# Mutating a minibinder against a Gemmatimonadota ATPase

The target is an ATPase from a Gemmatimonadota bacterium.

Target sequence: MDSTLRDDGARYTLTVERRLSYPPAKVWRVLTQRDLLVQWFPCDIEGDWIARAPLRFHFFHGEDEDMPEEEQRGEVLTVDEGRLLEFRWGTHVLRYELEPDGDGCLLRLYETFDDPTWGARNAAGWEMCLDNLGLVLDGAAALKFVASVWRAKFERYRDEFEPEFGPQDDPTGKHPLLKDEAVAGDA

Starting binder: MEDFIDEFEKIADEAFENGKISEEEYDRIMKFFFVYDMFGESFGDKEKREEFEEKMEKIFEKLKKLL

Co-folded model of the target and the binder:
């Protein structure tokens, strides 16, 4: 378990750490080059990594989709090449810090947000993403996102965070979206 | 007990394993699903959350029709 949650006074910050066998410059490329980043980050980020530049977060691409293209907005906050990348994703702030670690790198991901009941959901999610970042660095295929793997991680973080931060929001219950429900139940 | 997350994953997996969608399309669908339902449903913007829900609904119906 590499993840911790803390109260920063105004907001809450989740920290996830990884010790990587690659130098900061190589890790930086996987954090910033779009064709590498899309292999591990939850969506496809479009934009220039320049302070104050706008970012777009794409979940679907393609002209032939039956559905409209979906995107979120963000903004680059701080860029110090090979060391520090910070940006806004919606209302969340994401920050990566890279520190040399012998021939490798210590990566710290920080996610700052308003509602601590999201801590366990996000901790489990970022662990899966950062496992894939490691695979991309190895030149290996990223693992597909699997609900049961995420749920196992979520439950462990939920139990860890609840004493201090309260009940964690659990998205594994019935979804509010359309389901084929038995409306009448006669049978 | 029905669980939409389990049902969505099952249908997406089946569509991919049966060759109904490409690996690229499967990866995009699962990333969308992961971000919205597994990773975190709130990025602050209510309007964007509603747009994601509409897109997920369309994806779910499309996948069901392929099977």
């Amino acid at each position: 378990m590499d993840s911790t949650l803390r109260d920063d006074g105004a907001r809450y910050t989740l920290t996830v750490e990884r010790r990587l066998s690659y130098p900061p410059a190589k890790v930086w490329r996987v954090l910033t080059q779009r064709d590498l980043l899309v292999q591990w980050f939850p969506c496809d980020i479009e934009g220039d990594w320049i302070a104050r530049a706008p970012l777009r977060f794409h979940f679907f691409h393609g002209e032939d989709e039956d559905m409209p293209e979906e995107e979120q907005r963000g903004e680059v906050l701080t860029v110090d090449e090979g060391r520090l990348l910070e940006f806004r994703w919606g209302t969340h702030v994401l920050r990566y810090e890279l520190e040399p670690d012998g021939d490798g790198c210590l990566l710290r991901l920080y996610e700052t947000f308003d509602d601590p009941t999201w801590g366990a959901r996000n901790a489990a999610g970022w662990e899966m993403c950062l496992d894939n970042l490691g695979l991309v660095l190895d030149g290996a295929a990223a693992l597909k996102f699997v609900a049961s793997v995420w749920r196992a991680k979520f439950e462990r973080y939920r139990d860890e965070f609840e004493p201090e931060f309260g009940p964690q929001d659990d998205p594994t219950g019935k979804h509010p979206l359309l389901k084929d429900e038995a409306v009448a139940g006669d049978a | 007990m029905e669980d939409f997350i389990d049902e969505f994953e099952k249908i997406a997996d089946e569509a991919f394993e049966n060759g109904k969608i490409s690996e690229e399309e499967y990866d995009r669908i699962m990333k969308f699903f992961f971000v919205y339902d597994m990773f975190g449903e709130s990025f602050g913007d209510k309007e964007k959350r509603e747009e994601f829900e509409e897109k997920m609904e369309k994806i779910f119906e499309k996948l069901k029709k392929l099977l």

Every structure here is a computer model, and every effect on binding is predicted from those models rather than measured.

## G40D/I59G

The first candidate, G40D/I59G, is predicted to bind far worse than the starting design, which stays the incumbent. Originally, G40 sits in the loop after binder helix 2, grazing target W118 and R121, while I59 in helix 3 rests against target F60 and M67. The candidate yields no reliable pose, so its contacts are unknown. Aspartate may strain a turn that suits glycine, and glycine at 59 removes a hydrophobic side chain and could loosen the helix.

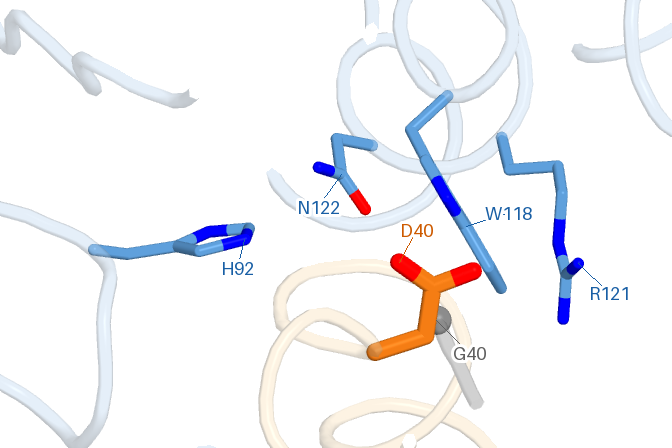
G40D near target H92, W118, R121 and N122, with the variant laid onto the earlier pose (old side chain gray, new one orange, target residues blue). In every panel, a dashed line is a polar contact in that particular model; the text counts only contacts that most of the models share.

## I29Y/D37A

I29Y/D37A is predicted to stabilize the complex and becomes the incumbent. Both mutations lie in binder helix 2. Like the isoleucine before it, Y29 only brushes the target's loop around F60. D37 had little contact with target R121 and P171, whereas A37 lies against W150 and hydrogen-bonds to R121 through its backbone, as does the neighboring Y36. A small, uncharged residue may let the helix settle closer, though the pair shares the credit.

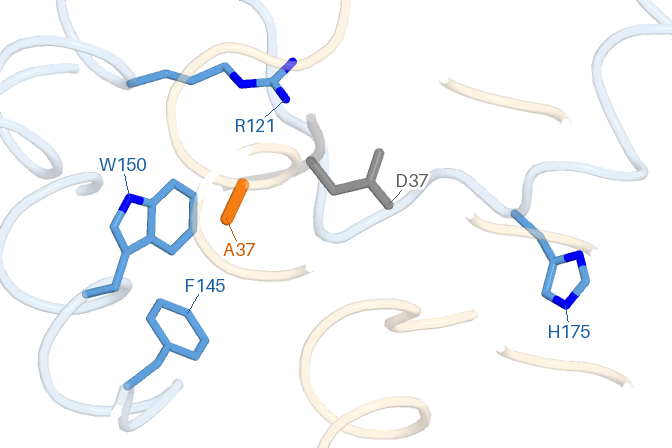
D37A with target R121, F145, W150 and H175.

## R28H/F43Y

This candidate, R28H/F43Y, is predicted to bind worse and is dropped. In helix 2, H28 keeps the arginine's contact with target F60 but loses G62. In the binder's loop, Y43 still lies against target W89 and H92 and adds hydrogen bonds to Q72, H92 and E111. Those bonds may not repay the cost of burying a hydroxyl, and binder F32 and F52 both lose touch with target F59.

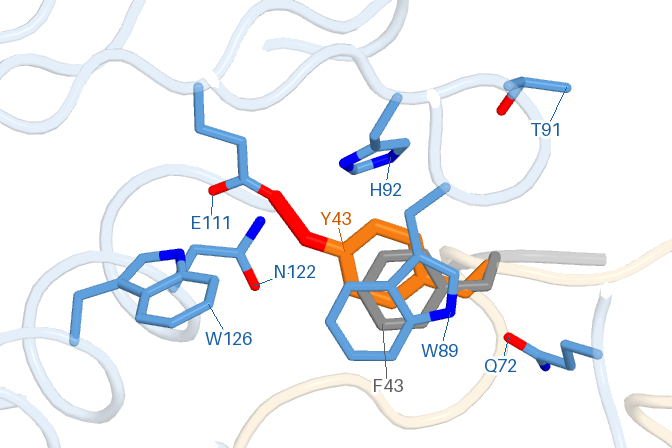
F43Y among target Q72, W89, T91, H92, E111, N122 and W126.

## F43Q

On its own, F43Q is predicted to be damaging, so F43 stays. Glutamine gives up the ring's packing against target W89 and H92 and merely skims E71 and W118, while the binder's pose shifts. This patch on the target's strands appears to want a hydrophobic partner, which a flexible amide cannot supply.

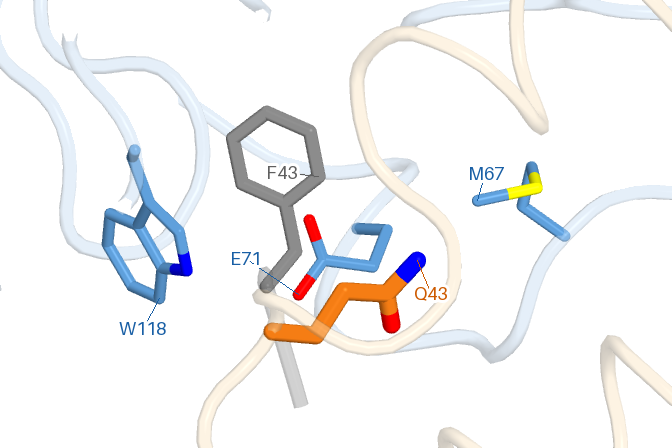
F43Q with target M67, E71 and W118, the old binder laid onto the new pose.

## D27S/F43K

Together, D27S and F43K are predicted to destabilize the complex, and neither is kept. Serine in helix 2 gives up the salt bridge from D27 to target K144, and lysine leaves W89 and H92. Neither new residue holds a lasting contact, so either loss could be responsible.

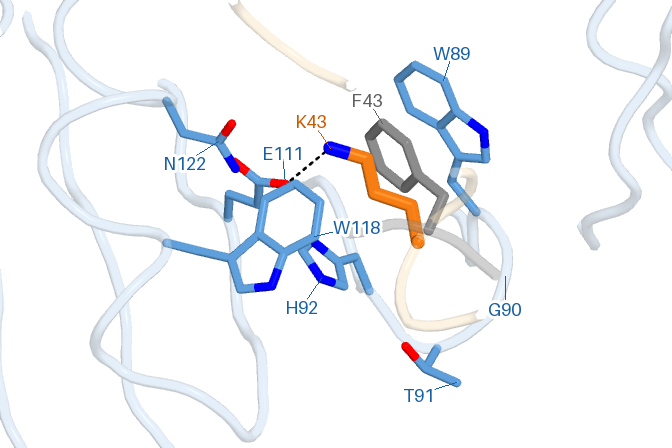
F43K with target W89, G90, T91, H92, E111, W118 and N122.

## F32Y/F60V

F32Y/F60V is predicted to be harmful, leaving the incumbent in place. F32 in binder helix 2 lies against target F59 and F60, but tyrosine trades them for M67, perhaps because its hydroxyl suits those rings poorly. Binder F60 in helix 3 has no consistent target contact, and valine only grazes L177. The smaller residue might instead weaken the binder's own packing.

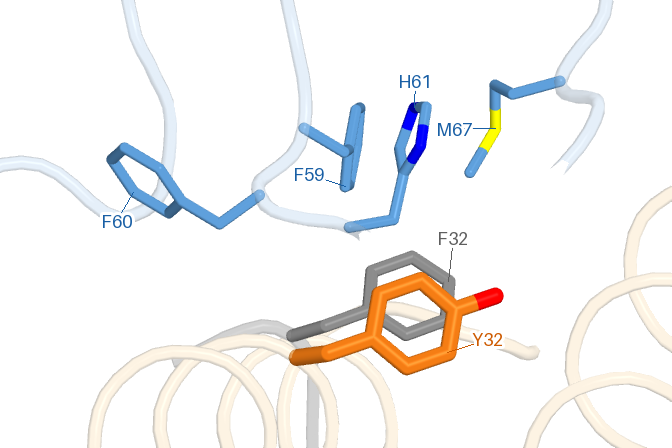
F32Y beside target F59, F60, H61 and M67.

## M1L/Y36H

The candidate carrying M1L/Y36H is predicted to bind worse and is set aside. At the binder's N terminus, leucine swaps methionine's contact with target G173 for a glancing one with K174. H36 preserves the backbone hydrogen bond to target R121, but binder A37 and M38 lose W150 and P42, respectively. Tyrosine may help seat this stretch of helix 2.

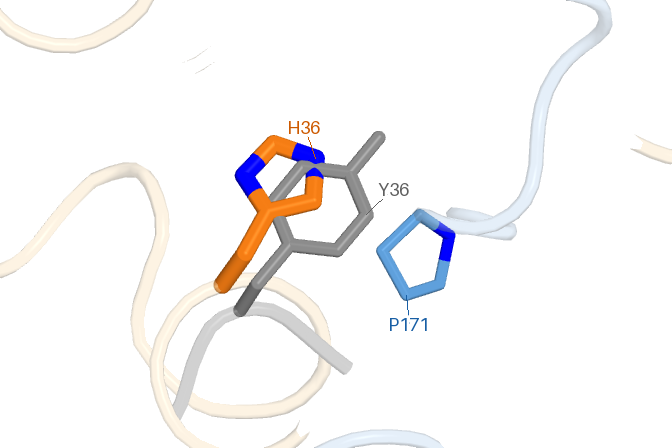
Y36H near target P171.

## E41I/F43I

With E41I/F43I, the binder is predicted to bind worse, and the incumbent stands. In the loop, E41 lay against target W118, while I41 only brushes Q72. I43 makes no persistent contact in place of the ring's hold on W89 and H92. Hydrophobicity alone may be insufficient here, since a short, branched side chain lacks phenylalanine's reach and flat face.

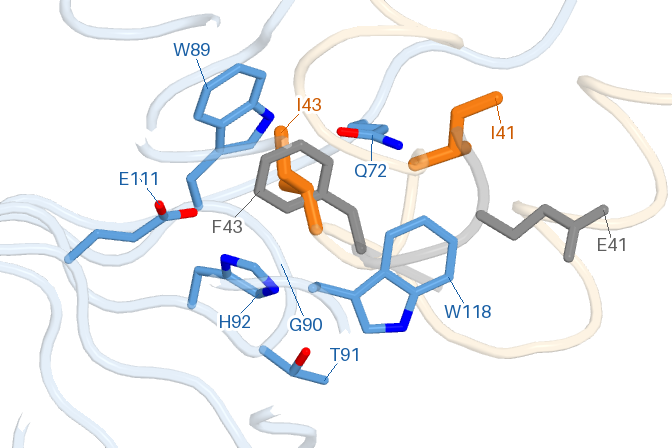
F43I and E41I with target Q72, W89, G90, T91, H92, E111 and W118.

## K31R

K31R is predicted to be tolerated, with no clear gain, and is not adopted. From helix 2, arginine keeps lysine's contact with target F60, and its guanidinium hydrogen-bonds to the backbone of V38 and F41. Meanwhile, binder I5 loses target T172 and binder F43 loses H92, which may offset the new bonds.

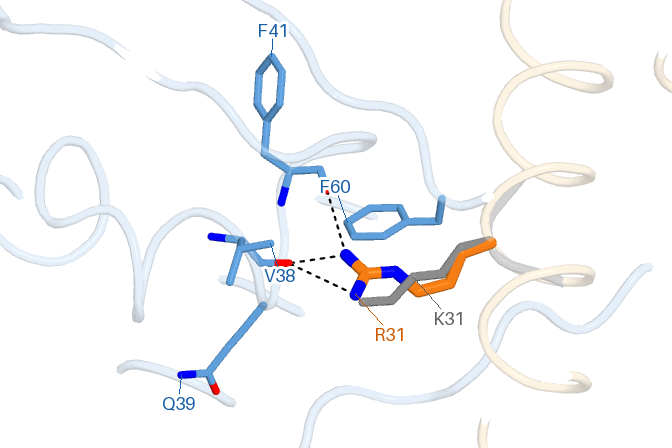
K31R with target V38, Q39, F41 and F60.

## M1F

M1F is predicted to be harmless, though no improvement, so methionine remains. The phenylalanine drops the contact with target G173 and finds no stable replacement. The binder's first side chain probably contributes little.

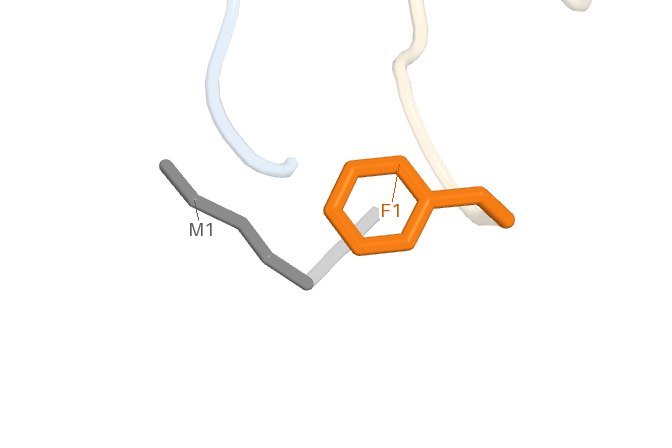
M1F, with the old binder laid onto the new pose and no target residue close enough to draw.

## M38S

The single mutation M38S is predicted to be advantageous and gives a new incumbent. Methionine, near the end of helix 2, touched target P42, G125, W126 and C129. Serine gives these up and hydrogen-bonds to W150. Around it, binder F34 gains W150, F39 gains G125, and F4 forms a backbone hydrogen bond with G173. The likely lesson is that a bulky residue can make many contacts while keeping its neighbors from fitting.

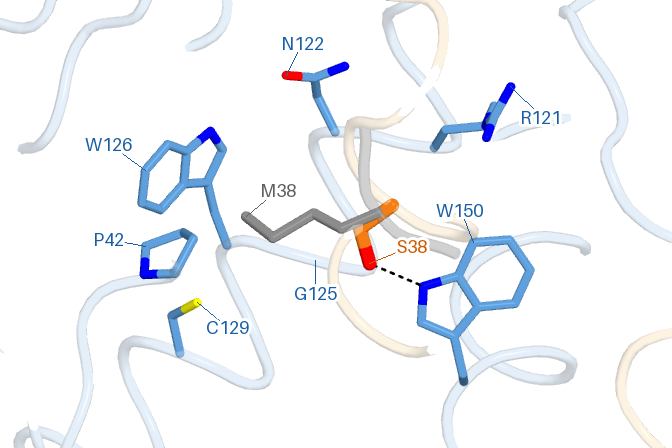
M38S among target P42, R121, N122, G125, W126, C129 and W150.

## K31R/E53K

K31R/E53K is predicted to bind better and takes over as incumbent. Here K31 already hydrogen-bonds to the backbone of target V38; arginine adds the backbone of F41 and exchanges contact with P42 for F60. In helix 3, K53 loses glutamate's hydrogen bond to target H175 and only grazes it. Binder F32 gains F59 and H61, and I5 bonds to T172 backbone to backbone. K31R was neutral before M38S, so the gain could come from E53K, the changed background or the combination.

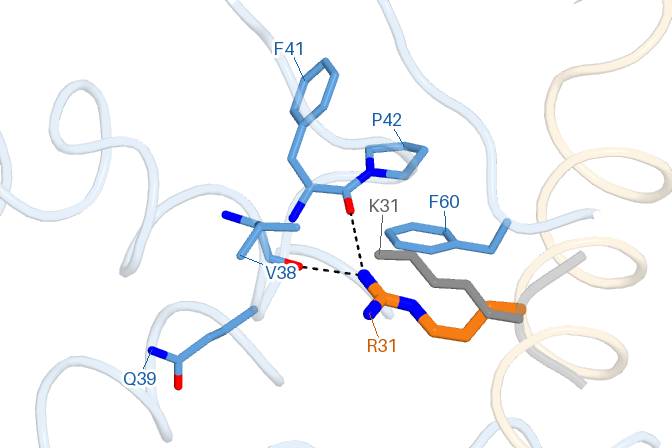
K31R with target V38, Q39, F41, P42 and F60.

## A37G/K58R

A37G/K58R is predicted to be severely damaging and is discarded. G37 retains the backbone hydrogen bond to target R121 but has no methyl group to offer W150, and glycine tends to weaken helices. In helix 3, R58 replaces lysine's packing against target M67 with a hydrogen bond to the backbone of D66. The binder's N-terminal contacts also fray. Losing the alanine is a plausible cause, though it is not tested alone.

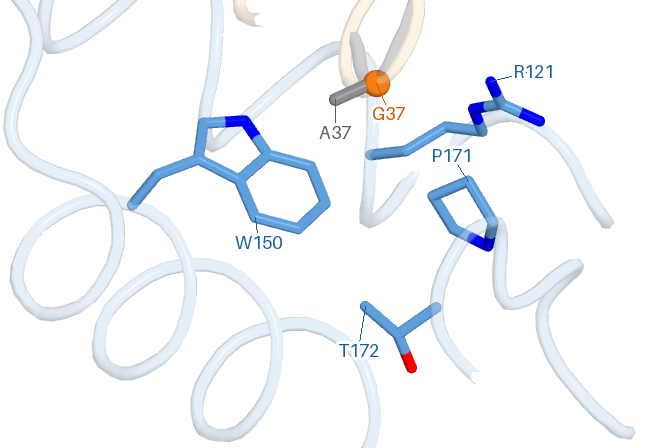
A37G with target R121, W150, P171 and T172.

## R28N

R28N is predicted to leave binding about the same, and the incumbent keeps its arginine. Contact from this helix 2 position simply moves from target G62 to F60. Neither a long side chain nor a positive charge seems essential here.

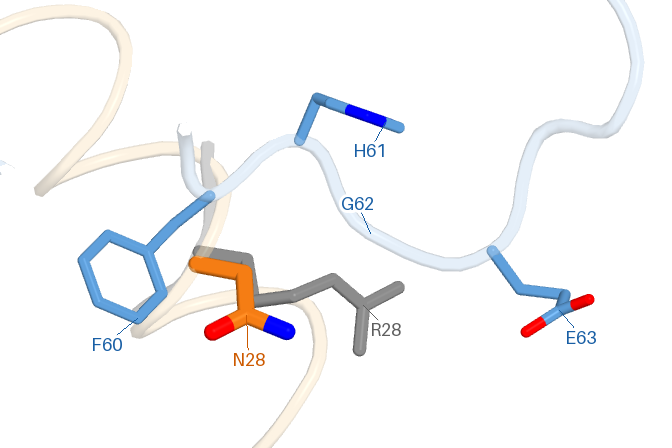
R28N beside target F60, H61, G62 and E63.

## I5Y/R31Q

The pair I5Y/R31Q is predicted to destabilize the complex and is not retained. I5 in helix 1 nestles among target F145, A147, W150 and T172. Tyrosine, perhaps too large, keeps W150 and T172 and reaches P171, but loses F145, A147 and the backbone bond to T172. Q31 hydrogen-bonds to the backbone of target P42 in place of V38 and F41, and leaves F60. Both changes could contribute.

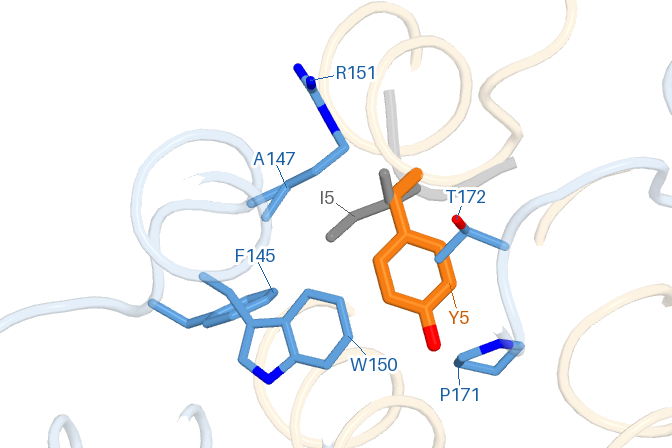
I5Y among target F145, A147, W150, R151, P171 and T172.

## K64R

Near the end of helix 3, K64R is predicted to be tolerated without benefit, so it is not carried forward. Lysine skims target L177 and E181, while arginine hydrogen-bonds to the backbone of L177. Such a peripheral bond may be worth little, and binder R31 and F32 lose some packing against the target's F59–H61 loop.

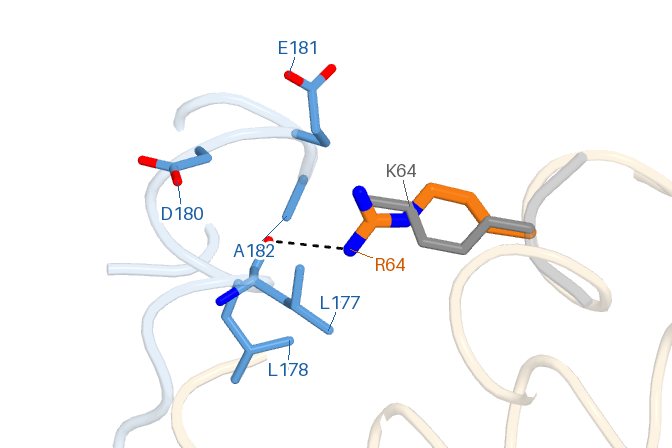
K64R with target L177, L178, D180, E181 and A182.

## E23Q/F52W

E23Q/F52W is predicted to be harmful, and the incumbent holds. Glutamine in helix 2 removes the charge that paired with target K144 and makes no regular contact. In helix 3, W52 keeps phenylalanine's contact with target F59 but exchanges E70 for P68. The lost salt bridge or the bulkier ring could explain the result, and the binder's N terminus also loosens from T172 and G173.

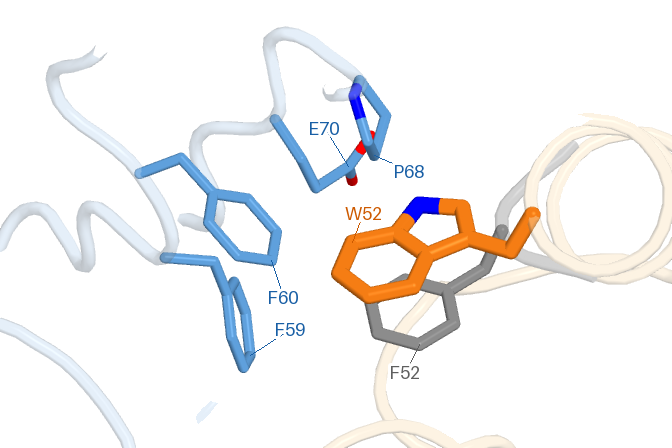
F52W with target F59, F60, P68 and E70.

## S42V/M56V

S42V/M56V is predicted to be helpful and becomes the incumbent. In the binder's loop, S42 touched only target H92. Valine packs against both W89 and H92, and its backbone hydrogen-bonds with T91, as might be expected of a residue that favors extended conformations. Position 56 in helix 3 has no steady contact before or after. The contacts point to V42, although an indirect effect of V56 remains possible.

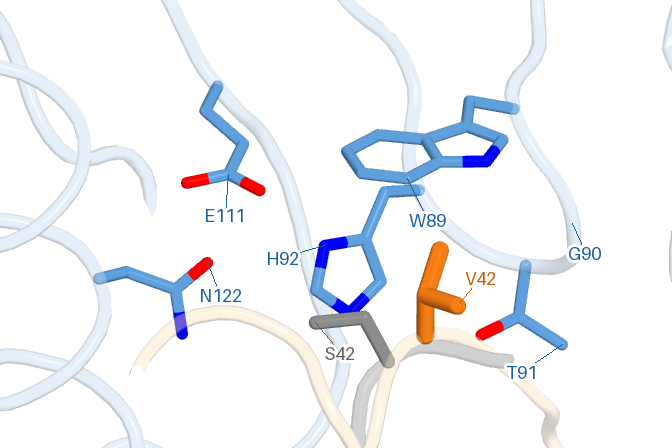
S42V with target W89, G90, T91, H92, E111 and N122.

## The final design

The best design carries I29Y/K31R/D37A/M38S/S42V/E53K/M56V. It is predicted to bind far better than the starting design, with a confidently modelled interface.

Final binder: MEDFIDEFEKIADEAFENGKISEEEYDRYMRFFFVYASFGEVFGDKEKREEFKEKVEKIFEKLKKLL

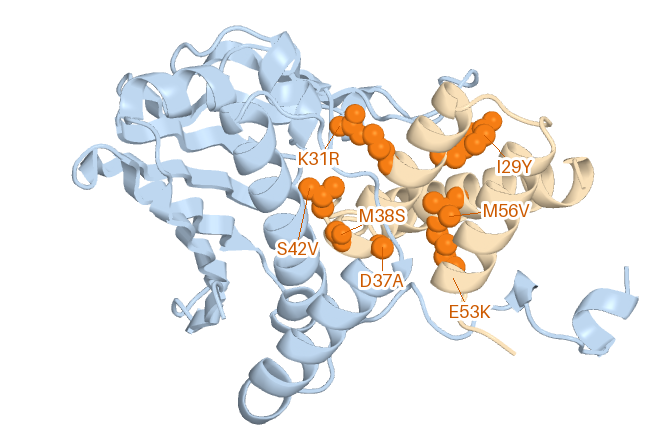
The final complex, with the target pale blue, the binder pale orange and side chains that differ from the start as orange spheres.

## What this target wants from a binder

The predictions favor a helix 2 that combines large hydrophobic residues with small ones. Binder F32 covers target F59–H61 and M67, F34 meets M128, C129, F145 and W150, and F39 meets P42, W89 and W126. Between them, alanine at 37 and serine at 38 suit the tight approach to R121, N122 and W150.

In the following loop, the models favor a hydrophobic residue against target W89 and H92. V42 finally takes that role, while F43 joins F52 against F59 and M67. At the binder's N terminus, F4 and the compact I5 hold the backbone of target T172 and G173, with I5 also filling the space by F145 and W150.

Charged residues complete the predicted interface: binder E23 and D27 pair with target K144, D6 with R151, and R31 reaches the backbone of V38 and F41. Positions 1, 28 and 64 each accept a substitution with little effect.

The predictions argue against methionine's bulk at 38 and against replacing F43, since every candidate that does so fares worse. With less certainty, because the mutations come in pairs, they also disfavor glycine at 37 or 59, aspartate at 40, larger side chains at 5, 32 or 52, and removing the acids that face K144. An added hydrogen bond alone is no guarantee of better predicted binding.